# Side-chain changes in a minibinder against citrate lyase subunit gamma

The target is citrate lyase subunit gamma from Synergistales, the acyl carrier subunit of the enzyme. The sequence used here may represent a single domain of it.

Target sequence: MIVHSAQAGSDGKSDCFVTVKPAETMEWKYQGRNSQLFATRTDSLIRETLDRYGSPKVCLIVEDFGALPFVIRARVEVALERALKERA

The site considered is mostly helical. Target residues P69, F70, V71, R73, A74, R75, E77, V78, E81 and R82 lie in helix, as does Y53. Target S14 and D15 lie in a strand, and K13 and L68 in loops.

The binder is a 77-residue miniprotein, which the calculation cannot initially place on the target with confidence.

Starting design: SGPVYTEAEYAKMSEKELTEALKTASDKQIKKIVRVLRRRGDPAMQARVFASFGAETDSEAKKAQVQRVYDEVEAEQ

All structures and binding outcomes described here are computed, and none is an experimental measurement. Each variant makes one change to the binder and is compared with the running best, which at first is the starting design.

1. T19V leaves predicted binding essentially unchanged. The change replaces a hydroxyl with a methyl group in the binder's second helix, and the valine makes no consistent contact with the target. The starting design remains the running best.

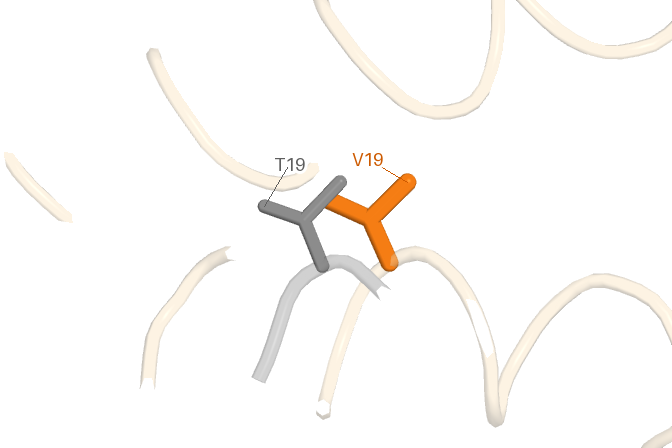
T19V, with no target residue near enough to draw; in the close-ups the old side chain is gray, the new one orange and target residues blue. Dashes in these pictures mark polar contacts in a single prediction; some don't hold up in repeat predictions, and the text doesn't count them.

2. With P43W, predicted binding is about the same. A large aromatic side chain replaces proline in the binder's fourth helix, but the position of the binder stays uncertain. Added hydrophobic bulk here does not appear sufficient to anchor it, and the change is not kept.

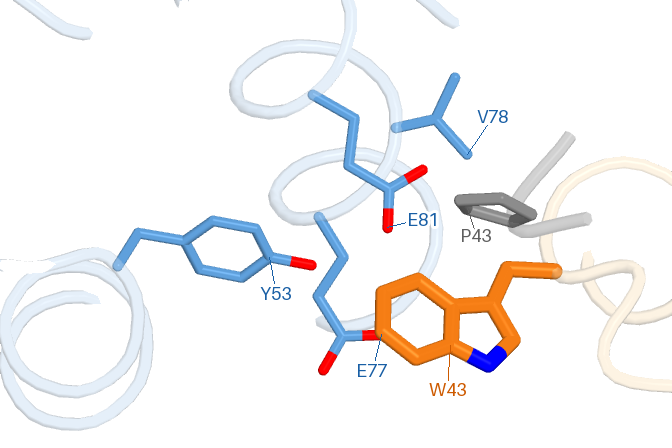
P43W, shown with target Y53, E77, V78 and E81.

3. V66R is disfavored by the calculation. It substitutes a long, positively charged side chain for a small hydrophobic one in the binder's fifth helix. Neither design docks reliably, so the loss cannot be traced to a contact. Valine is retained.

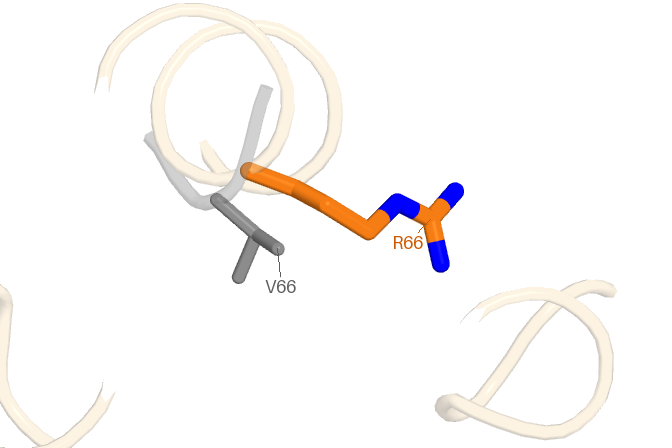
V66R, with the old binder laid onto the new pose and no target residue near enough to draw.

4. K63E gives a poorer predicted binder. The change reverses a charge in the fifth helix, but the placement is uncertain both before and after, leaving no contacts from which to explain the result. The starting design is still the running best.

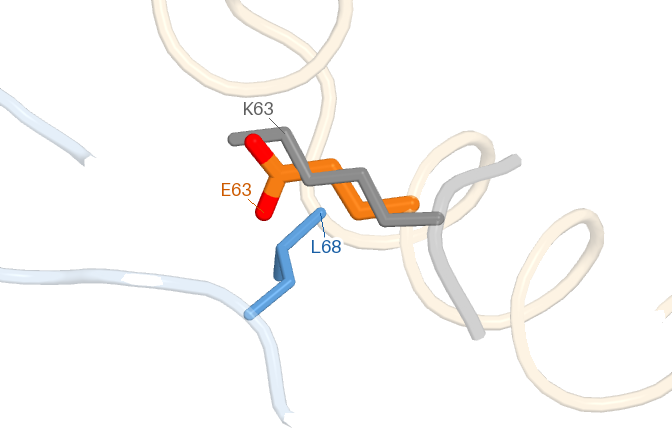
K63E, shown with target L68.

5. E74P brings no appreciable predicted gain or loss. It removes a negative charge near the end of the fifth helix and introduces a residue that tends to disrupt helices. Since neither design has a well-defined placement, this says little about what the position needs in a complex. The change is set aside.

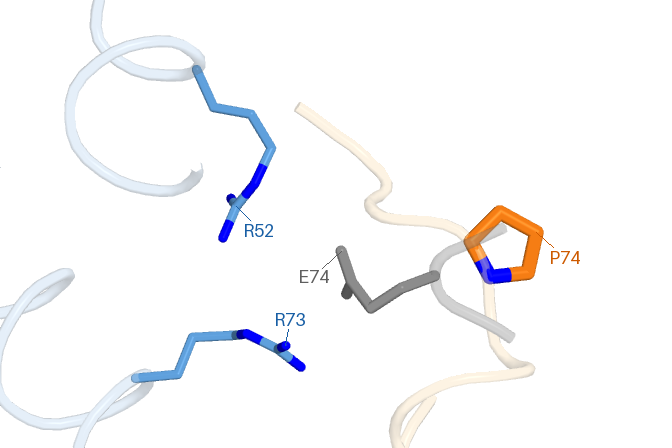
E74P, shown with target R52 and R73.

6. P43K produces a large predicted gain. The previously unplaced binder now takes a defined position, in which its lysine, in the fourth helix, lies against target E77 and forms a salt bridge with target E81. These glutamates are one helical turn apart and present an acidic patch that suits a long, flexible, positive side chain. Tryptophan gave no gain here, which suggests that the charge matters more than simply removing proline or adding bulk. This variant becomes the running best.

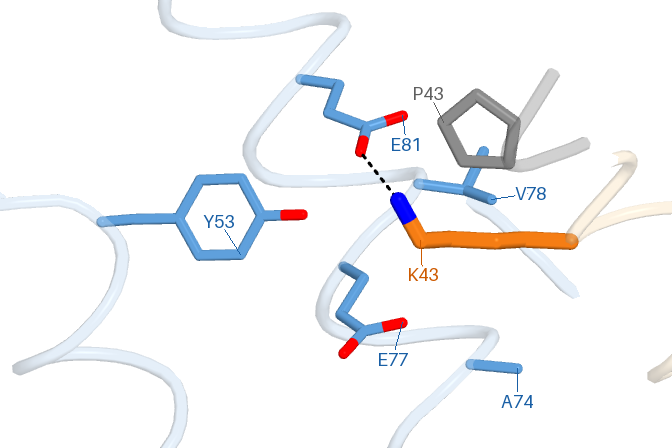
P43K, shown with target Y53, A74, E77, V78 and E81.

7. E72A comes out far behind in the prediction. Neither the glutamate nor the alanine at this fifth-helix position touches the target consistently, but the neighboring binder residue D71 loses its salt bridge with target R41. The effect may be indirect, through the binder's overall charge or the seating of the helix, although the contacts do not establish this. E72 is retained.

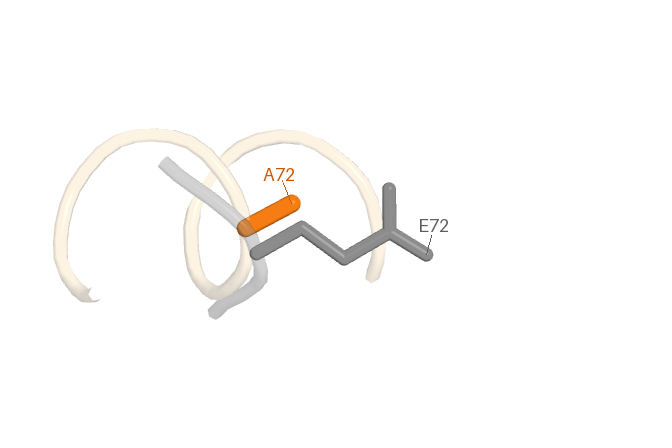
E72A, with no target residue near enough to draw.

8. After K62R, predicted binding is much as before. The change preserves a positive charge in the fifth helix, and neither side chain has a lasting contact with the target. A backbone hydrogen bond between binder A55 and target S14 disappears at no evident cost. The P43K design remains the running best.

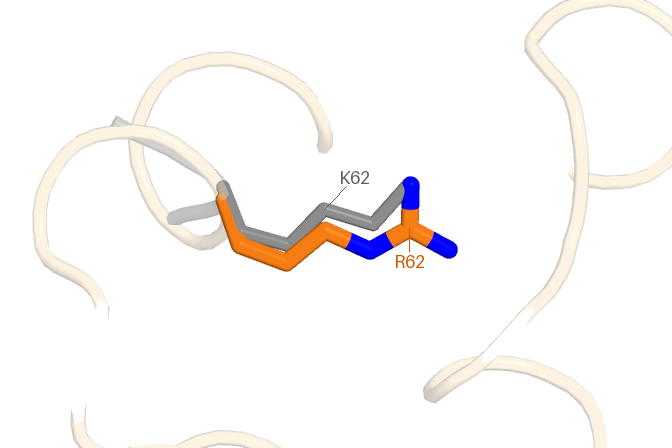
K62R, with no target residue near enough to draw.

9. A47V is a much poorer predicted binder. The alanine, in the fourth helix, rests against target R75, whereas the valine meets target F70 and V71. Binder Q46 gains contact with target F70, binder F50 reaches target L68, and binder R38 moves away from the like charge of target R73. However, binder K43 loses both its packing against target E77 and its salt bridge with target E81. The branched side chain probably shifts the helix, and the new contacts do not compensate for displacing the lysine. Alanine stays.

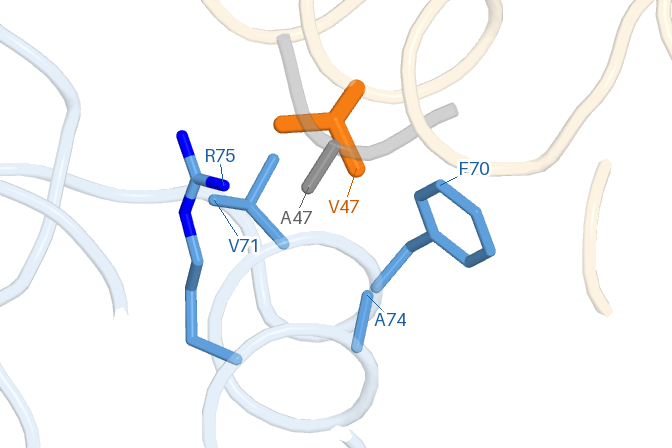
A47V, shown with target F70, V71, A74 and R75.

10. E60V reduces predicted binding. This fifth-helix position has no persistent target contact with either residue, and the only difference noted at the interface is a new backbone hydrogen bond from binder A55 to target K13. The contacts therefore do not explain the loss, though valine's weaker helix propensity could contribute. The change is discarded.

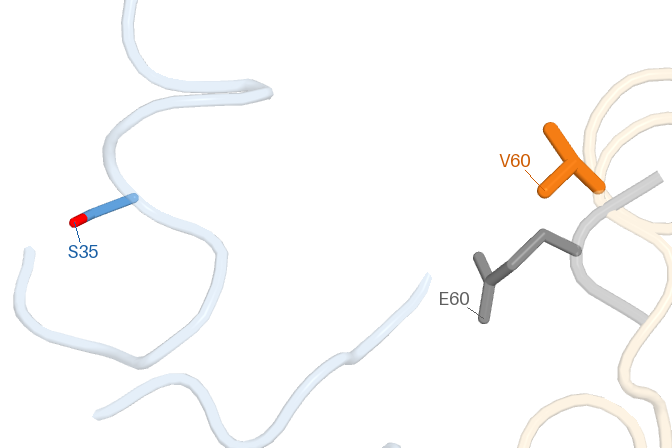
E60V, shown with target S35.

11. Q67Y is strongly disfavored by the calculation. The glutamine, in the fifth helix, fits against target P69 and F70 and hydrogen-bonds to the F70 backbone. With tyrosine, the binder no longer docks reliably. A flexible amide can pack and satisfy an exposed backbone group at once, and a bulky, rigid ring probably cannot do both in that space. Q67 is kept.

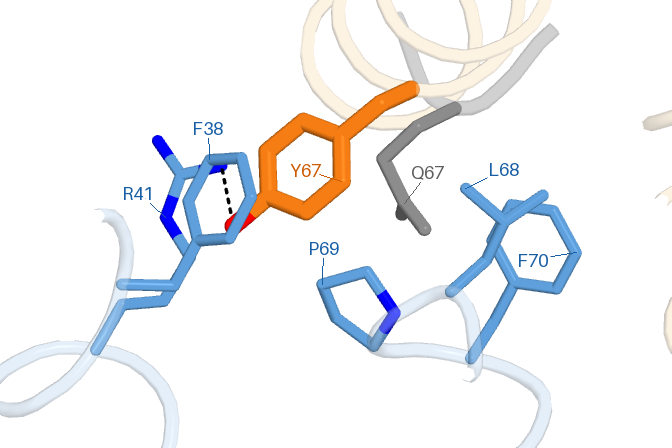
Q67Y, shown with target F38, R41, L68, P69 and F70.

12. With D71N, predicted binding is greatly reduced. The aspartate, also in the fifth helix, forms a salt bridge with target R41, while the asparagine variant has no well-defined placement. Because the two side chains are nearly the same in shape, the missing negative charge is the likely cause. The running best keeps D71.

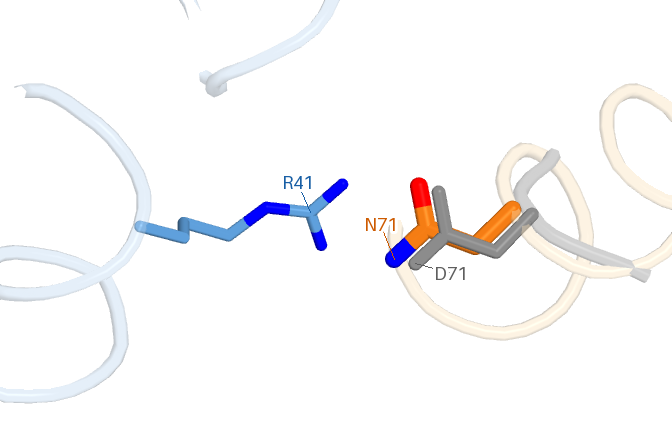
D71N laid onto the earlier design's pose, shown with target R41.

13. F50P leads to a large predicted loss. The phenylalanine projects from the fourth helix onto target F70, and with proline the position of the binder becomes uncertain. Proline both removes the aromatic contact and interrupts the helix's backbone hydrogen bonding, so either effect could be responsible. The change is not adopted.

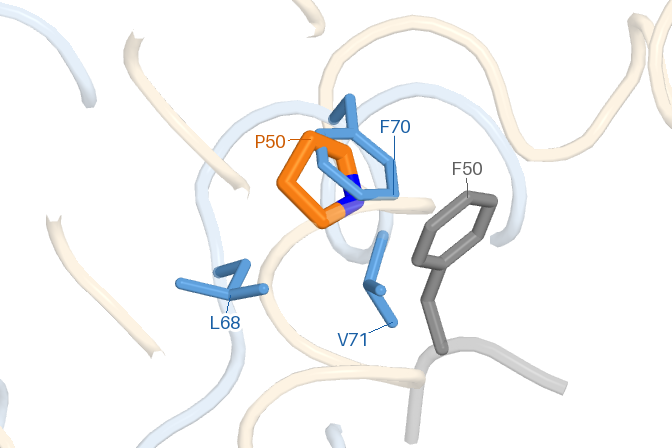
F50P laid onto the earlier design's pose, shown with target L68, F70 and V71.

14. Y70T falls far behind the running best in the prediction. Both tyrosine and threonine at this fifth-helix position contact target F70, but the surroundings rearrange. Binder Q46 and A51 gain contacts with target F70 and V71, respectively, while binder V66 loses target F70 and binder D71 loses its salt bridge with target R41. The larger aromatic ring seems to hold the helix in a position that threonine cannot maintain. Tyrosine is retained.

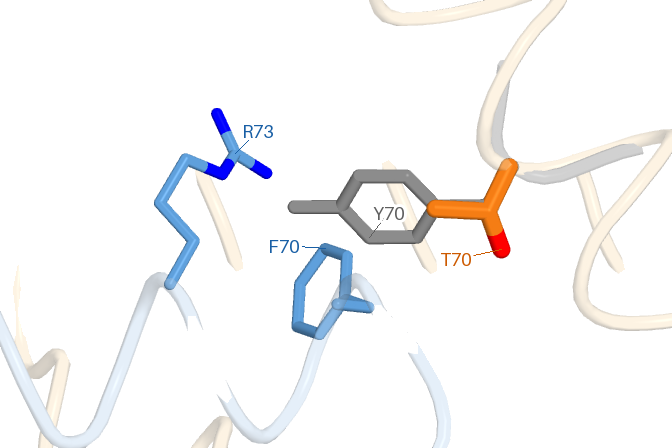
Y70T, shown with target F70 and R73.

15. V66D sharply reduces predicted binding. In the running best, this fifth-helix valine sits against target F70; with aspartate, no reliable complex is modelled. Burying a charge against an aromatic ring is generally costly. Arginine was also disfavored here in the starting design, so the position appears to prefer a nonpolar side chain to a charge of either sign. V66 stays.

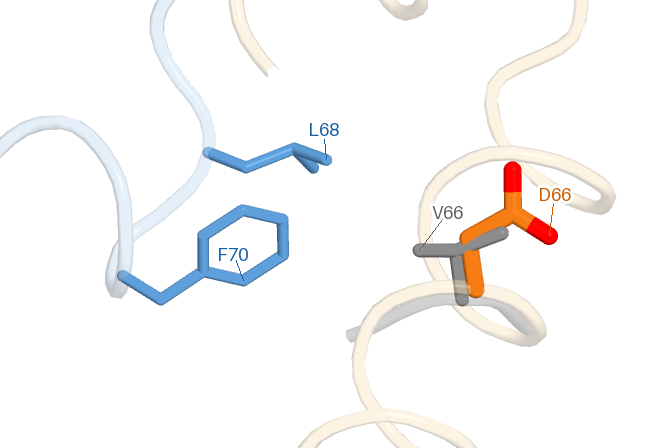
V66D, shown with target L68 and F70.

16. E74K is disfavored in the prediction. The glutamate near the end of the fifth helix forms a salt bridge with target R73. Lysine still lies against that arginine, but now brings a like charge close to it. Repulsion in place of attraction plausibly explains the loss, even though binder R38 is no longer near target R73. The neutral result for proline came in a binder with no defined placement, where there was no established salt bridge to lose. E74 is kept.

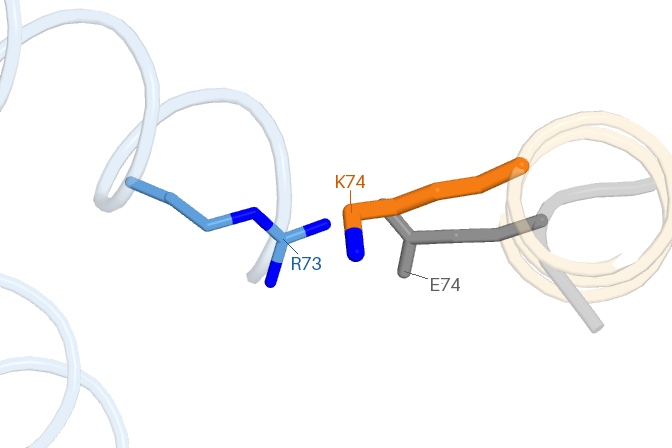
E74K, shown with target R73.

17. Q46M improves predicted binding. The glutamine, in the fourth helix, has no consistent target contact, and the methionine only grazes target A74. A flexible nonpolar side chain may suit the edge of this hydrophobic surface better than an amide, but so light a contact does not fully account for the gain. The variant, carrying P43K/Q46M, becomes the running best.

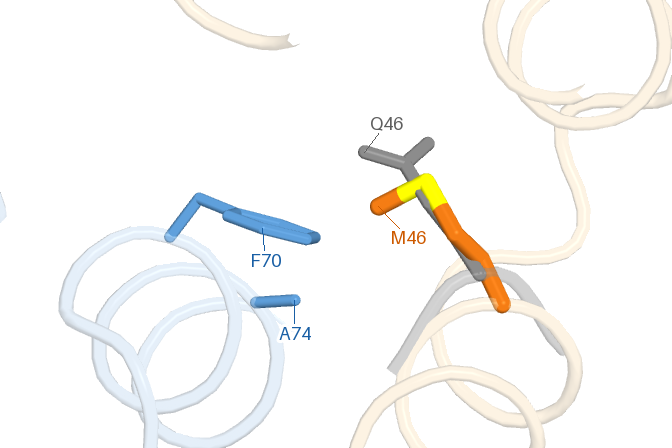
Q46M, shown with target F70 and A74.

18. G54A leaves predicted binding roughly unchanged. The glycine, in the fourth helix, makes a backbone hydrogen bond with target S14, whereas alanine only brushes target S14, L68 and V71. Binder A47 gains contact with target A74. Binder R38 leaves target R73 and forms a salt bridge with target E77, though it now approaches the like charge of target R52. Binder K43 loses the salt bridge to target E77 and the hydrogen bond to target Y53 that it has in the running best. These exchanges appear to offset one another, and glycine is retained.

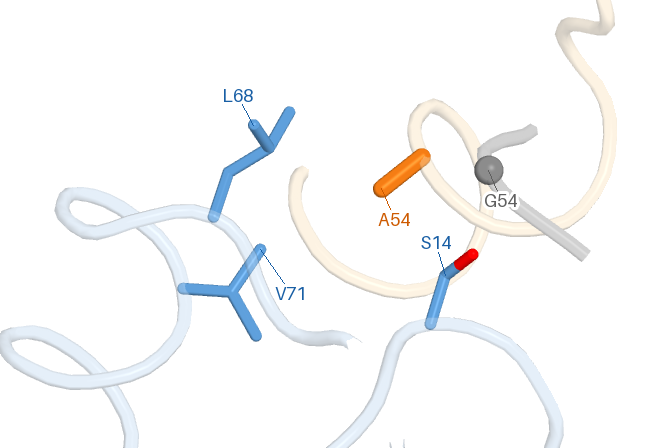
G54A, shown with target S14, L68 and V71.

The best design overall is P43K/Q46M. It is a far better predicted binder than the starting design, and its interface is modelled with confidence.

Final design: SGPVYTEAEYAKMSEKELTEALKTASDKQIKKIVRVLRRRGDKAMMARVFASFGAETDSEAKKAQVQRVYDEVEAEQ

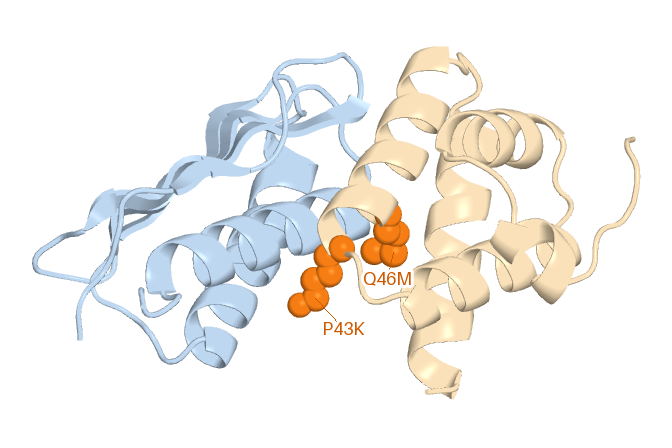
The final complex, with the target pale blue, the binder pale orange and the side chains changed by P43K/Q46M as orange spheres.

The predictions favor a binder that surrounds target F70 with hydrophobic side chains and matches the charges on either side. Binder F50, V66, Q67 and Y70 enclose that ring. The favored arrangement has aromatic residues at 50 and 70, a small nonpolar residue at 66, and at 67 an amide able to bond to the target backbone. Methionine is preferred to glutamine at binder position 46, on the edge of this surface.

Among the charged positions, the calculation favors lysine at binder position 43, which pairs with target E77 and E81 and hydrogen-bonds to target Y53, and glutamate at 74, opposite target R73. It also favors aspartate at binder position 71, although the salt bridge to target R41 is not among the final model's consistent contacts. At the other end of the interface, binder A51 meets target D15, G54 and A55 make backbone hydrogen bonds to target S14, and D58 pairs with target K13. Of these binder positions only 54 was varied, and it tolerates alanine.

The predictions argue against a branched side chain in place of binder A47, proline at 50, a charge at 66, a bulky ring at 67, a small residue at 70 and a positive charge at 74. They also favor keeping binder E60 and E72, since replacing either reduces predicted binding even though neither consistently touches the target.